Single-residue edits to a minibinder designed against an antibiotic biosynthesis monooxygenase

The target was an antibiotic biosynthesis monooxygenase from the Terrabacteria group.

Target sequence: MEEFMLCVEYTVKSGYRENFIREVQQSGVLDEIRREDGCLTYEYYCSAAKEDQVLLIEKWATEKQQKTHLDQPHMELLKRIKNKYVTDTSLEKYFPVR

Starting binder sequence: SPNLRLQQSNEAERFREDGRDETLYIKTVRIEIDGRPLGGPVEIEYIERDGDDVEELIERIVEILRERAPAVPEELVEEVARQILFH

Predicted structure:
């Protein structure tokens, strides 16, 4: 089992990026995620050039732990927030080079 | 473990049926495994109500993937469905 990264690029409804980030932060879900077993990184970044884009970087100690993460009850709230604001998602898994 | 890439667009339509609020989600998804595109976009549609069981939604997406994206390996279908639902 090896550590891996997810790079998730969200496109948000025009003009709503700040609202999206604020609602995610105020929900308290990020603190719950960061306390999960195997969560190494869970951080949102705003694009400097593309005003409607947000990057989420996830790092997990194992794939099993990331799969378990998707089953946590707090993920329901995050899904509802995401569905309210996000129009497009690009997700990619990365593994360390051996 | 295979590299996974998903590209998806999301649409939602709210409606009322039998006095209950429902949301129709329509996701158009392109799937790539180990750098290989698995064909054209797959449309995934499902209805969500307050209190729906997440496992039921995942099973619905798995069924659609098996039908419309059979190139997704069976051992990955459930993971792909979960990543679609939660991202």
């Amino acid at each position: 089992m090896e550590e891996f990264m997810l790079c998730v690029e969200y496109t948000v409804k025009s003009g709503y990026r700040e609202n999206f980030i604020r609602e995610v932060q105020q929900s308290g879900v990020l603190d719950e995620i960061r306390r999960e077993d195997g969560c190494l990184t869970y951080e949102y970044y705003c694009s400097a050039a593309k005003e409607d884009q947000v990057l989420l970087i996830e790092k997990w100690a194992t794939e099993k732990q990331q799969k378990t993460h998707l089953d946590q009850p707090h993920m329901e709230l995050l899904k509802r927030i995401k569905n309210k604001y996000v129009t497009d998602t690009s997700l990619e898994k990365y593994f360390p080079v051996r | 473990s295979p590299n996974l890439r998903l590209q998806q667009s999301n649409e939602a339509e709210r409606f009322r049926e039998d006095g209950r609020d429902e949301t129709l989600y329509i996701k158009t998804v392109r799937i790539e495994i180990d750098g290989r595109p698995l064909g054209g976009p797959v449309e995934i549609e499902y209805i969500e109500r307050d209190g729906d069981d997440v496992e039921e939604l995942i099973e619905r997406i798995v069924e659609i993937l098996r039908e419309r994206a059979p190139a997704v390996p069976e051992e990955l279908v459930e993971e792909v469905a979960r990543q679609i639902l939660f991202h």

All structures were computed, and the effects on binding were estimated from them without experimental testing.

The first step introduced His87Asn into the starting design, the initial template, and decreased its predicted affinity. His87, at the binder's C-terminus, had rested against target Val8 and Leu91 and hydrogen-bonded to target Glu58. Asparagine kept the Leu91 contact and a backbone hydrogen bond to target Thr89, but left Val8 and bonded to target Tyr10 in place of Glu58. The small amide seemed a poor substitute for a ring offering both a flat surface and a partner for an acid.

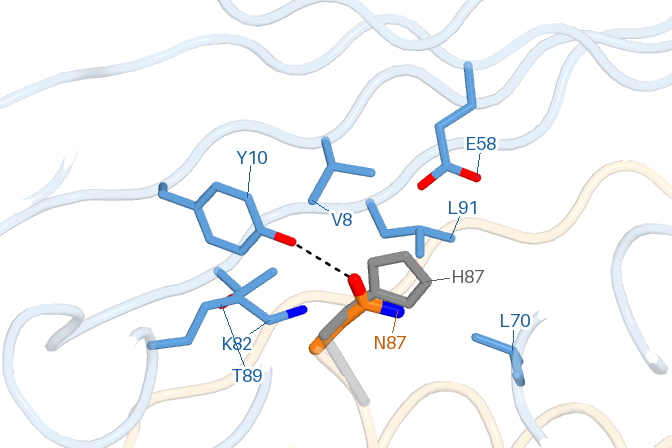
His87Asn with target Val8, Tyr10, Glu58, Thr89 and Leu91, showing the old side chain in gray, the new one in orange and target residues in blue. Throughout, dashed lines are the polar contacts of just the one model drawn; the description keeps to bonds found in a majority of the models.

With Glu48Trp in the binder's third strand, the template was predicted to remain by far the better binder. Glu48 had formed a salt bridge with target Lys79, despite lying near the like-charged target Glu76. Tryptophan lay against both residues but could not pair with the lysine's charge, and binder Leu6 and Gln7 lost contacts along the target strand. A bulky aromatic group apparently suited this charged helical surface poorly.

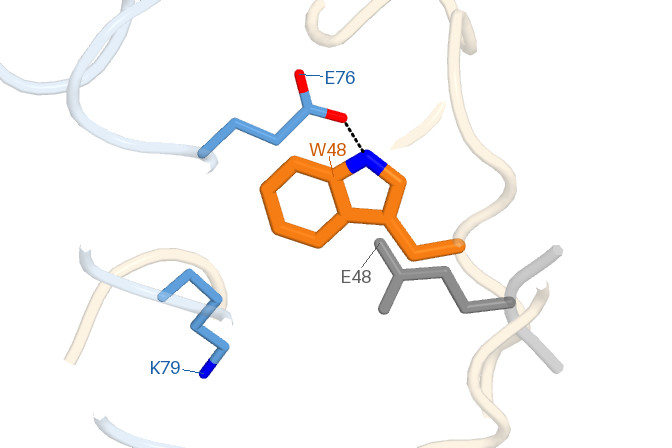
Glu48Trp with target Glu76 and Lys79.

After Arg5Leu in the binder's first strand, the modeled complex was about as stable as before, and the template was kept. Leucine leaned on target Glu92 as arginine had, suggesting that a positive charge was not essential here.

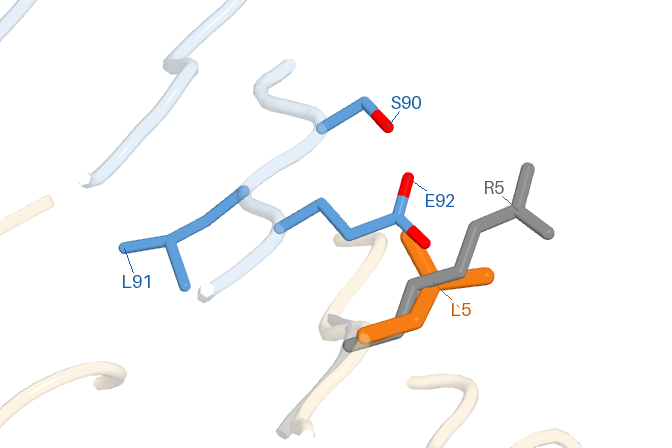
Arg5Leu with target Ser90, Leu91 and Glu92.

At the binder's C-terminus, His87Val sharply decreased predicted affinity. Valine touched target Val8, Thr89 and Leu91, but the hydrogen bond to target Glu58 disappeared and the backbone bond moved from Thr89 to target Lys82. Because both asparagine and valine had given up Glu58, that bond probably mattered, and nonpolar contact alone did not appear to replace it.

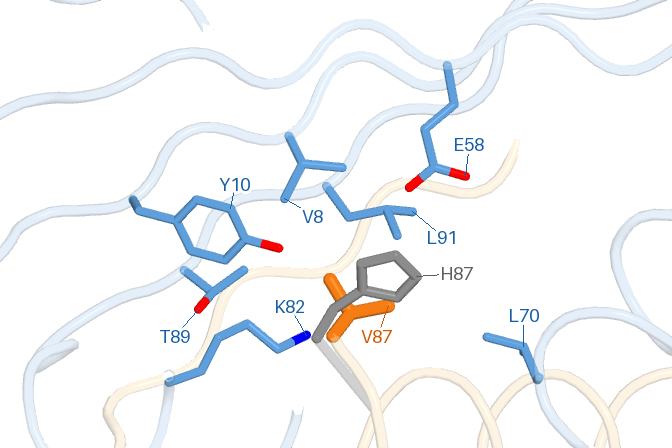
His87Val with target Val8, Glu58, Lys82, Thr89 and Leu91.

When Leu4Phe was placed in the binder's first strand, the variant was expected to bind much less well than the template. Phenylalanine retained both the backbone pairing and the contact with target Lys93, so the local interactions did not explain the size of the drop. Nearby, binder Leu6 lost touch with target Leu91 and binder Gln8 with the side of target Thr89, perhaps because the larger ring unsettled the paired strands.

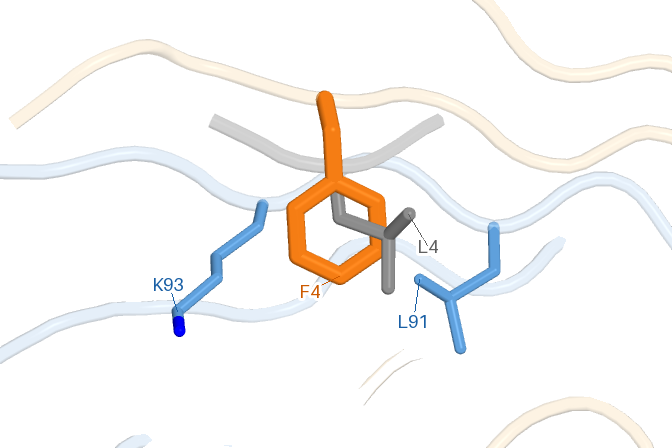
Leu4Phe with target Leu91 and Lys93.

With Ser1Ala at the binder's N-terminus, the modeled complex weakened. Serine had hydrogen-bonded to target Glu63 while resting on target Phe95, whereas alanine kept only the Phe95 contact. Removal of the hydroxyl, a good donor to a carboxylate, was the likely cause.

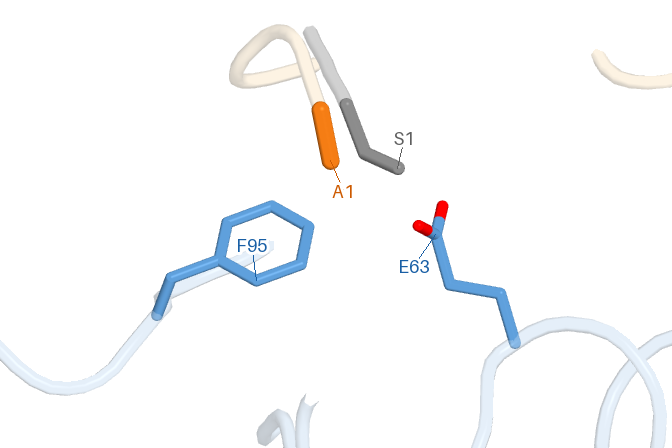
Ser1Ala with target Glu63 and Phe95.

Within the binder's second strand, Tyr25Arg left predicted affinity essentially unaltered and was not retained. Both side chains lay against target Asn83. Elsewhere, binder Asn10 gained a hydrogen bond to Asn83 while binder Leu6 and Gln7 lost contacts, changes that may have offset one another.

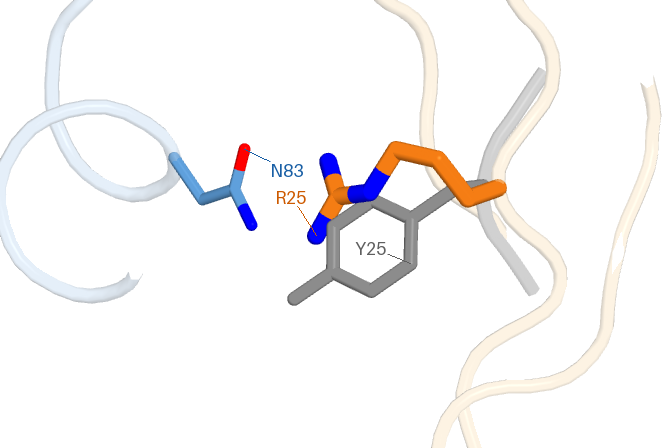
Tyr25Arg with target Asn83.

With Asn3His in its N-terminal loop, the binder was predicted to roughly match the template, which stayed in place. Asparagine had only grazed target Lys93 and Phe95, and histidine settled against Phe95 without evident benefit. The hydrogen bond from binder Gln7 to target Ser90 was lost here, as in every preceding step regardless of outcome, so its loss was unlikely to explain the earlier declines.

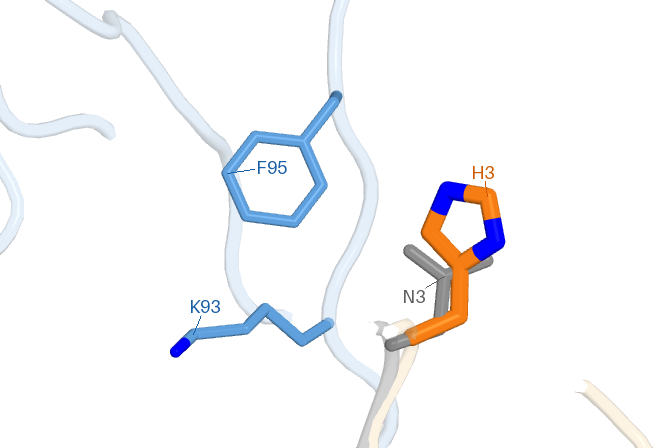
Asn3His with target Lys93 and Phe95.

Owing to Val54Ser in the binder's first helix, the modeled complex strengthened, and this variant became the template. Valine had presented a nonpolar side chain to target Glu76, whereas serine hydrogen-bonded to both Glu76 and target Lys79. No other contacts changed. A small hydroxyl group probably suited these charged neighbors better than hydrocarbon did, consistent with the result for tryptophan at binder position 48, which faced the same pair.

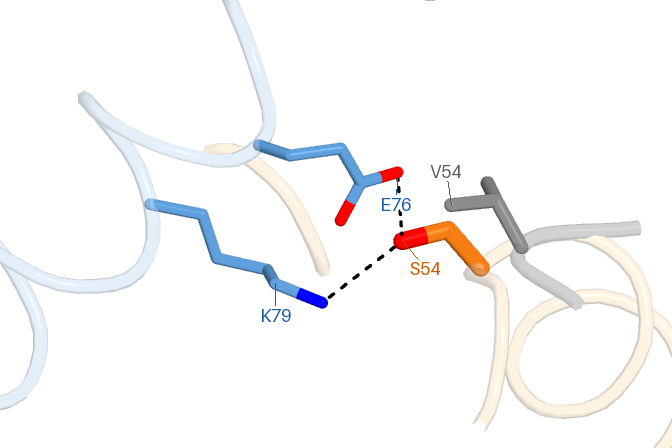
Val54Ser with target Glu76 and Lys79.

Within the binder's first strand, Leu6Trp decreased predicted affinity relative to the new template. Tryptophan preserved the backbone pairing and the contact with target Leu91. The indole may have been too bulky for the position, but the contacts themselves offered no explanation.

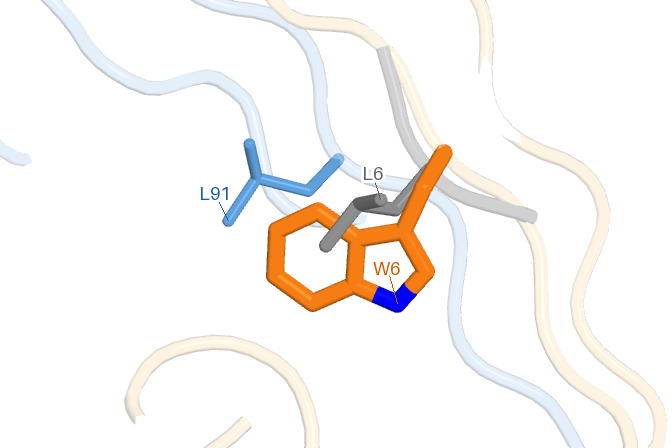
Leu6Trp with target Leu91.

When Phe86Leu was made in the binder's second helix, the template remained the better predicted binder. The phenyl ring had covered target Leu70, Met75 and Lys79. Leucine still reached Leu70 and Met75 and gained a backbone hydrogen bond to target Lys82, but it lost Lys79, and binder Ser54 no longer bonded to the target helix. The larger ring thus seemed to fill this mostly nonpolar patch better and perhaps supported the neighboring polar contacts.

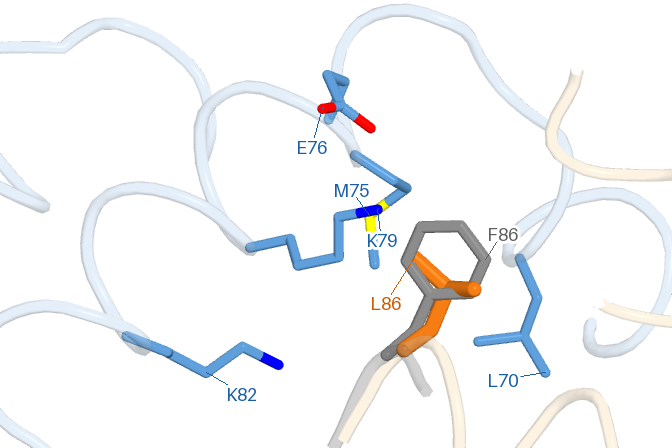
Phe86Leu with target Leu70, Met75, Glu76, Lys79 and Lys82.

Following Ser9His in the binder's first strand, the complex was predicted to strengthen, and the edit joined Val54Ser in the template. Serine had scarcely reached target Thr87 and Asp88. The longer histidine lay against Asp88 and hydrogen-bonded to it, while binder Leu85 gained a backbone bond to target Lys82. The improvement plausibly came from engaging an acidic residue that the binder had left almost unused.

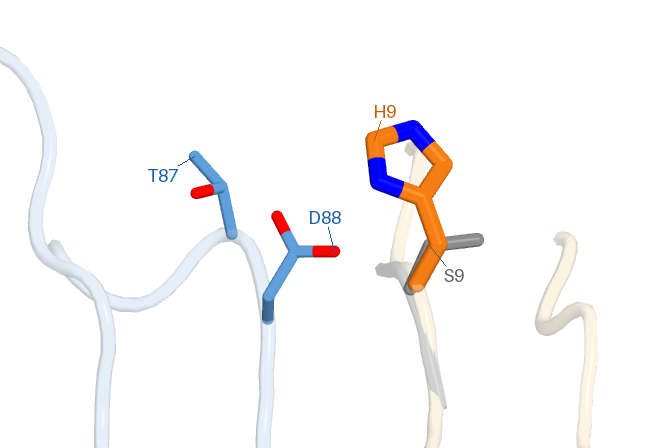
Ser9His with target Thr87 and Asp88.

Within the binder's second helix, the charge reversal Arg82Glu lowered predicted affinity. Arginine had rested on target Leu70 and formed a salt bridge with target Asp71. Glutamate gave up both and paired with target Lys67, and the hydrogen bonds of binder Ser54 were again lost. The new salt bridge, even with added hydrogen bonds from binder His9 and Asn10, apparently did not compensate.

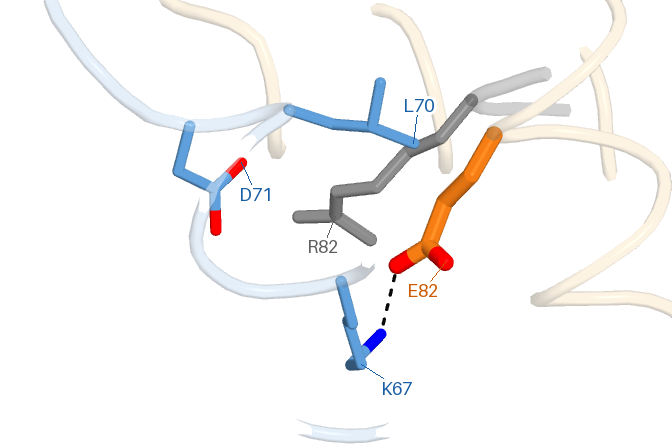
Arg82Glu with target Lys67, Leu70 and Asp71.

With Leu4Ile in the binder's first strand, the variant was expected to bind about as well as the template and was not carried forward. Isoleucine maintained the backbone pairing and the contact with target Lys93, suggesting that the position tolerated different branching in an aliphatic side chain of the same size.

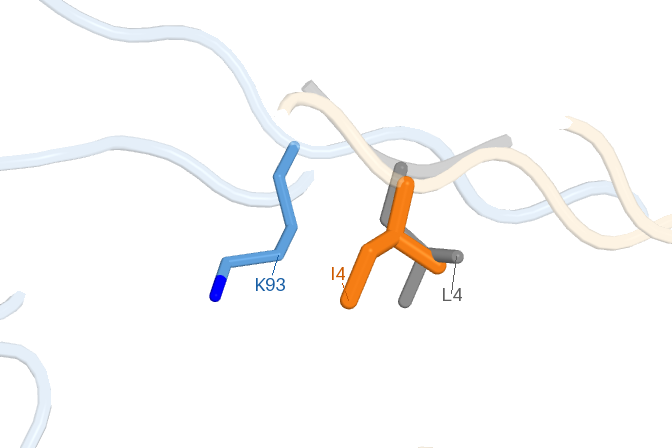
Leu4Ile with target Lys93.

After Gln7Arg in the same binder strand, the computed stability of the complex stayed much the same, and the template was kept. In that template, glutamine made only glancing contact with target Thr89 and Ser90. Arginine lay against Ser90 but formed no hydrogen bond or salt bridge with the target, which may explain why its length and charge brought no gain.

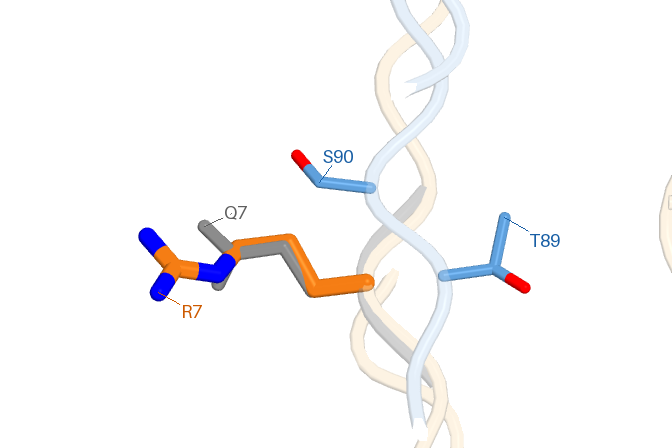
Gln7Arg with target Thr89 and Ser90.

Shortening a binder side chain through Leu4Ala reduced predicted affinity. Alanine only brushed target Leu91, Glu92 and Lys93, and the backbone hydrogen bond with Lys93 was lost. Binder Ser1 also came away from target Phe95, and binder Leu6 no longer nestled against Leu91. Together with the phenylalanine and isoleucine variants, this suggested that a medium-sized aliphatic residue best held this end of the strand in place.

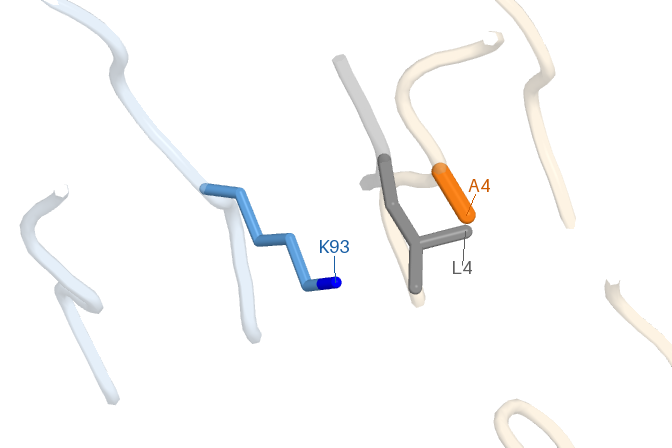
Leu4Ala with target Lys93.

When Tyr25Phe was made in the binder's second strand, predicted binding roughly matched that of the template, and the edit was not retained. The ring still met target Asn83, although the backbone bond from binder Leu85 to target Lys82 disappeared. As arginine had also been tolerated here, neither the hydroxyl nor the aromatic ring appeared necessary.

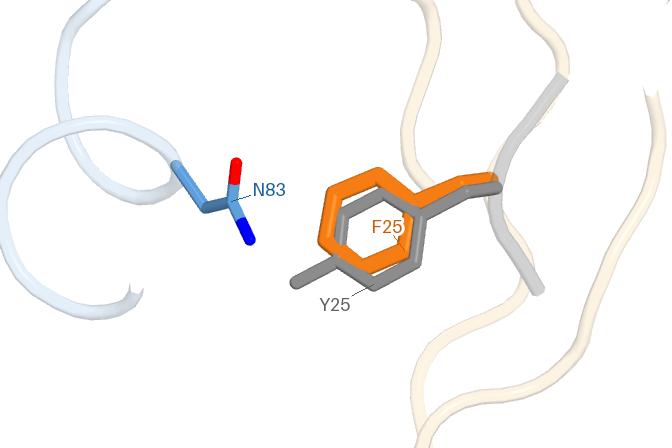
Tyr25Phe with target Asn83.

The best design overall carried Val54Ser/Ser9His. It was predicted to bind better than the starting design, and its interface was modeled with confidence.

Final binder sequence: SPNLRLQQHNEAERFREDGRDETLYIKTVRIEIDGRPLGGPVEIEYIERDGDDSEELIERIVEILRERAPAVPEELVEEVARQILFH

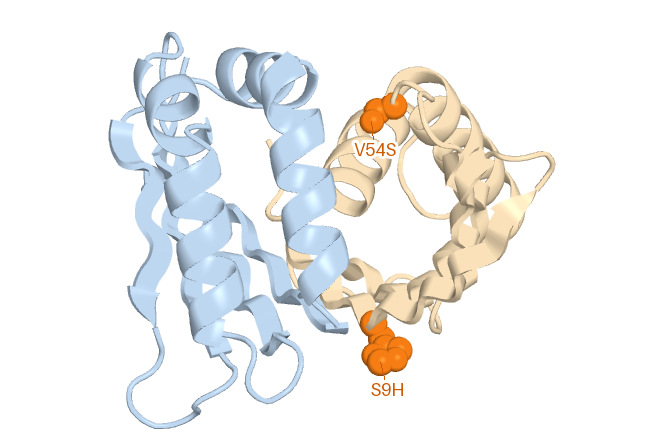
The whole final complex, with the target in pale blue, the binder in pale orange and the Val54Ser/Ser9His side chains as orange spheres.

Overall, the predictions favored a binder that paired its first strand with the target, through the backbones of binder Leu4, Leu6, Gln8 and Asn10 and target Lys93, Leu91, Thr89 and Thr87, while also covering the adjacent helical surface. Along that strand they favored leucine or isoleucine at binder position 4, leucine over tryptophan at 6, and histidine at 9 to reach target Asp88. At the binder's termini, they favored Ser1 and His87 as hydrogen-bonding partners for target Glu63 and Glu58. Against the helices, they favored the ring of binder Phe86 on target Leu70, Met75 and Lys79, the small polar binder Ser54 beside target Glu76 and Lys79, and salt bridges from binder Glu48 and Arg82 to target Lys79 and Asp71. Binder positions 3, 5, 7 and 25 tolerated the substitutions tried. The changes to avoid, according to the predictions, were bulky aromatics at binder positions 4, 6 and 48, smaller side chains at 4 and 86, charge reversal at 82, and loss of the terminal hydrogen bonds to the target's acidic residues.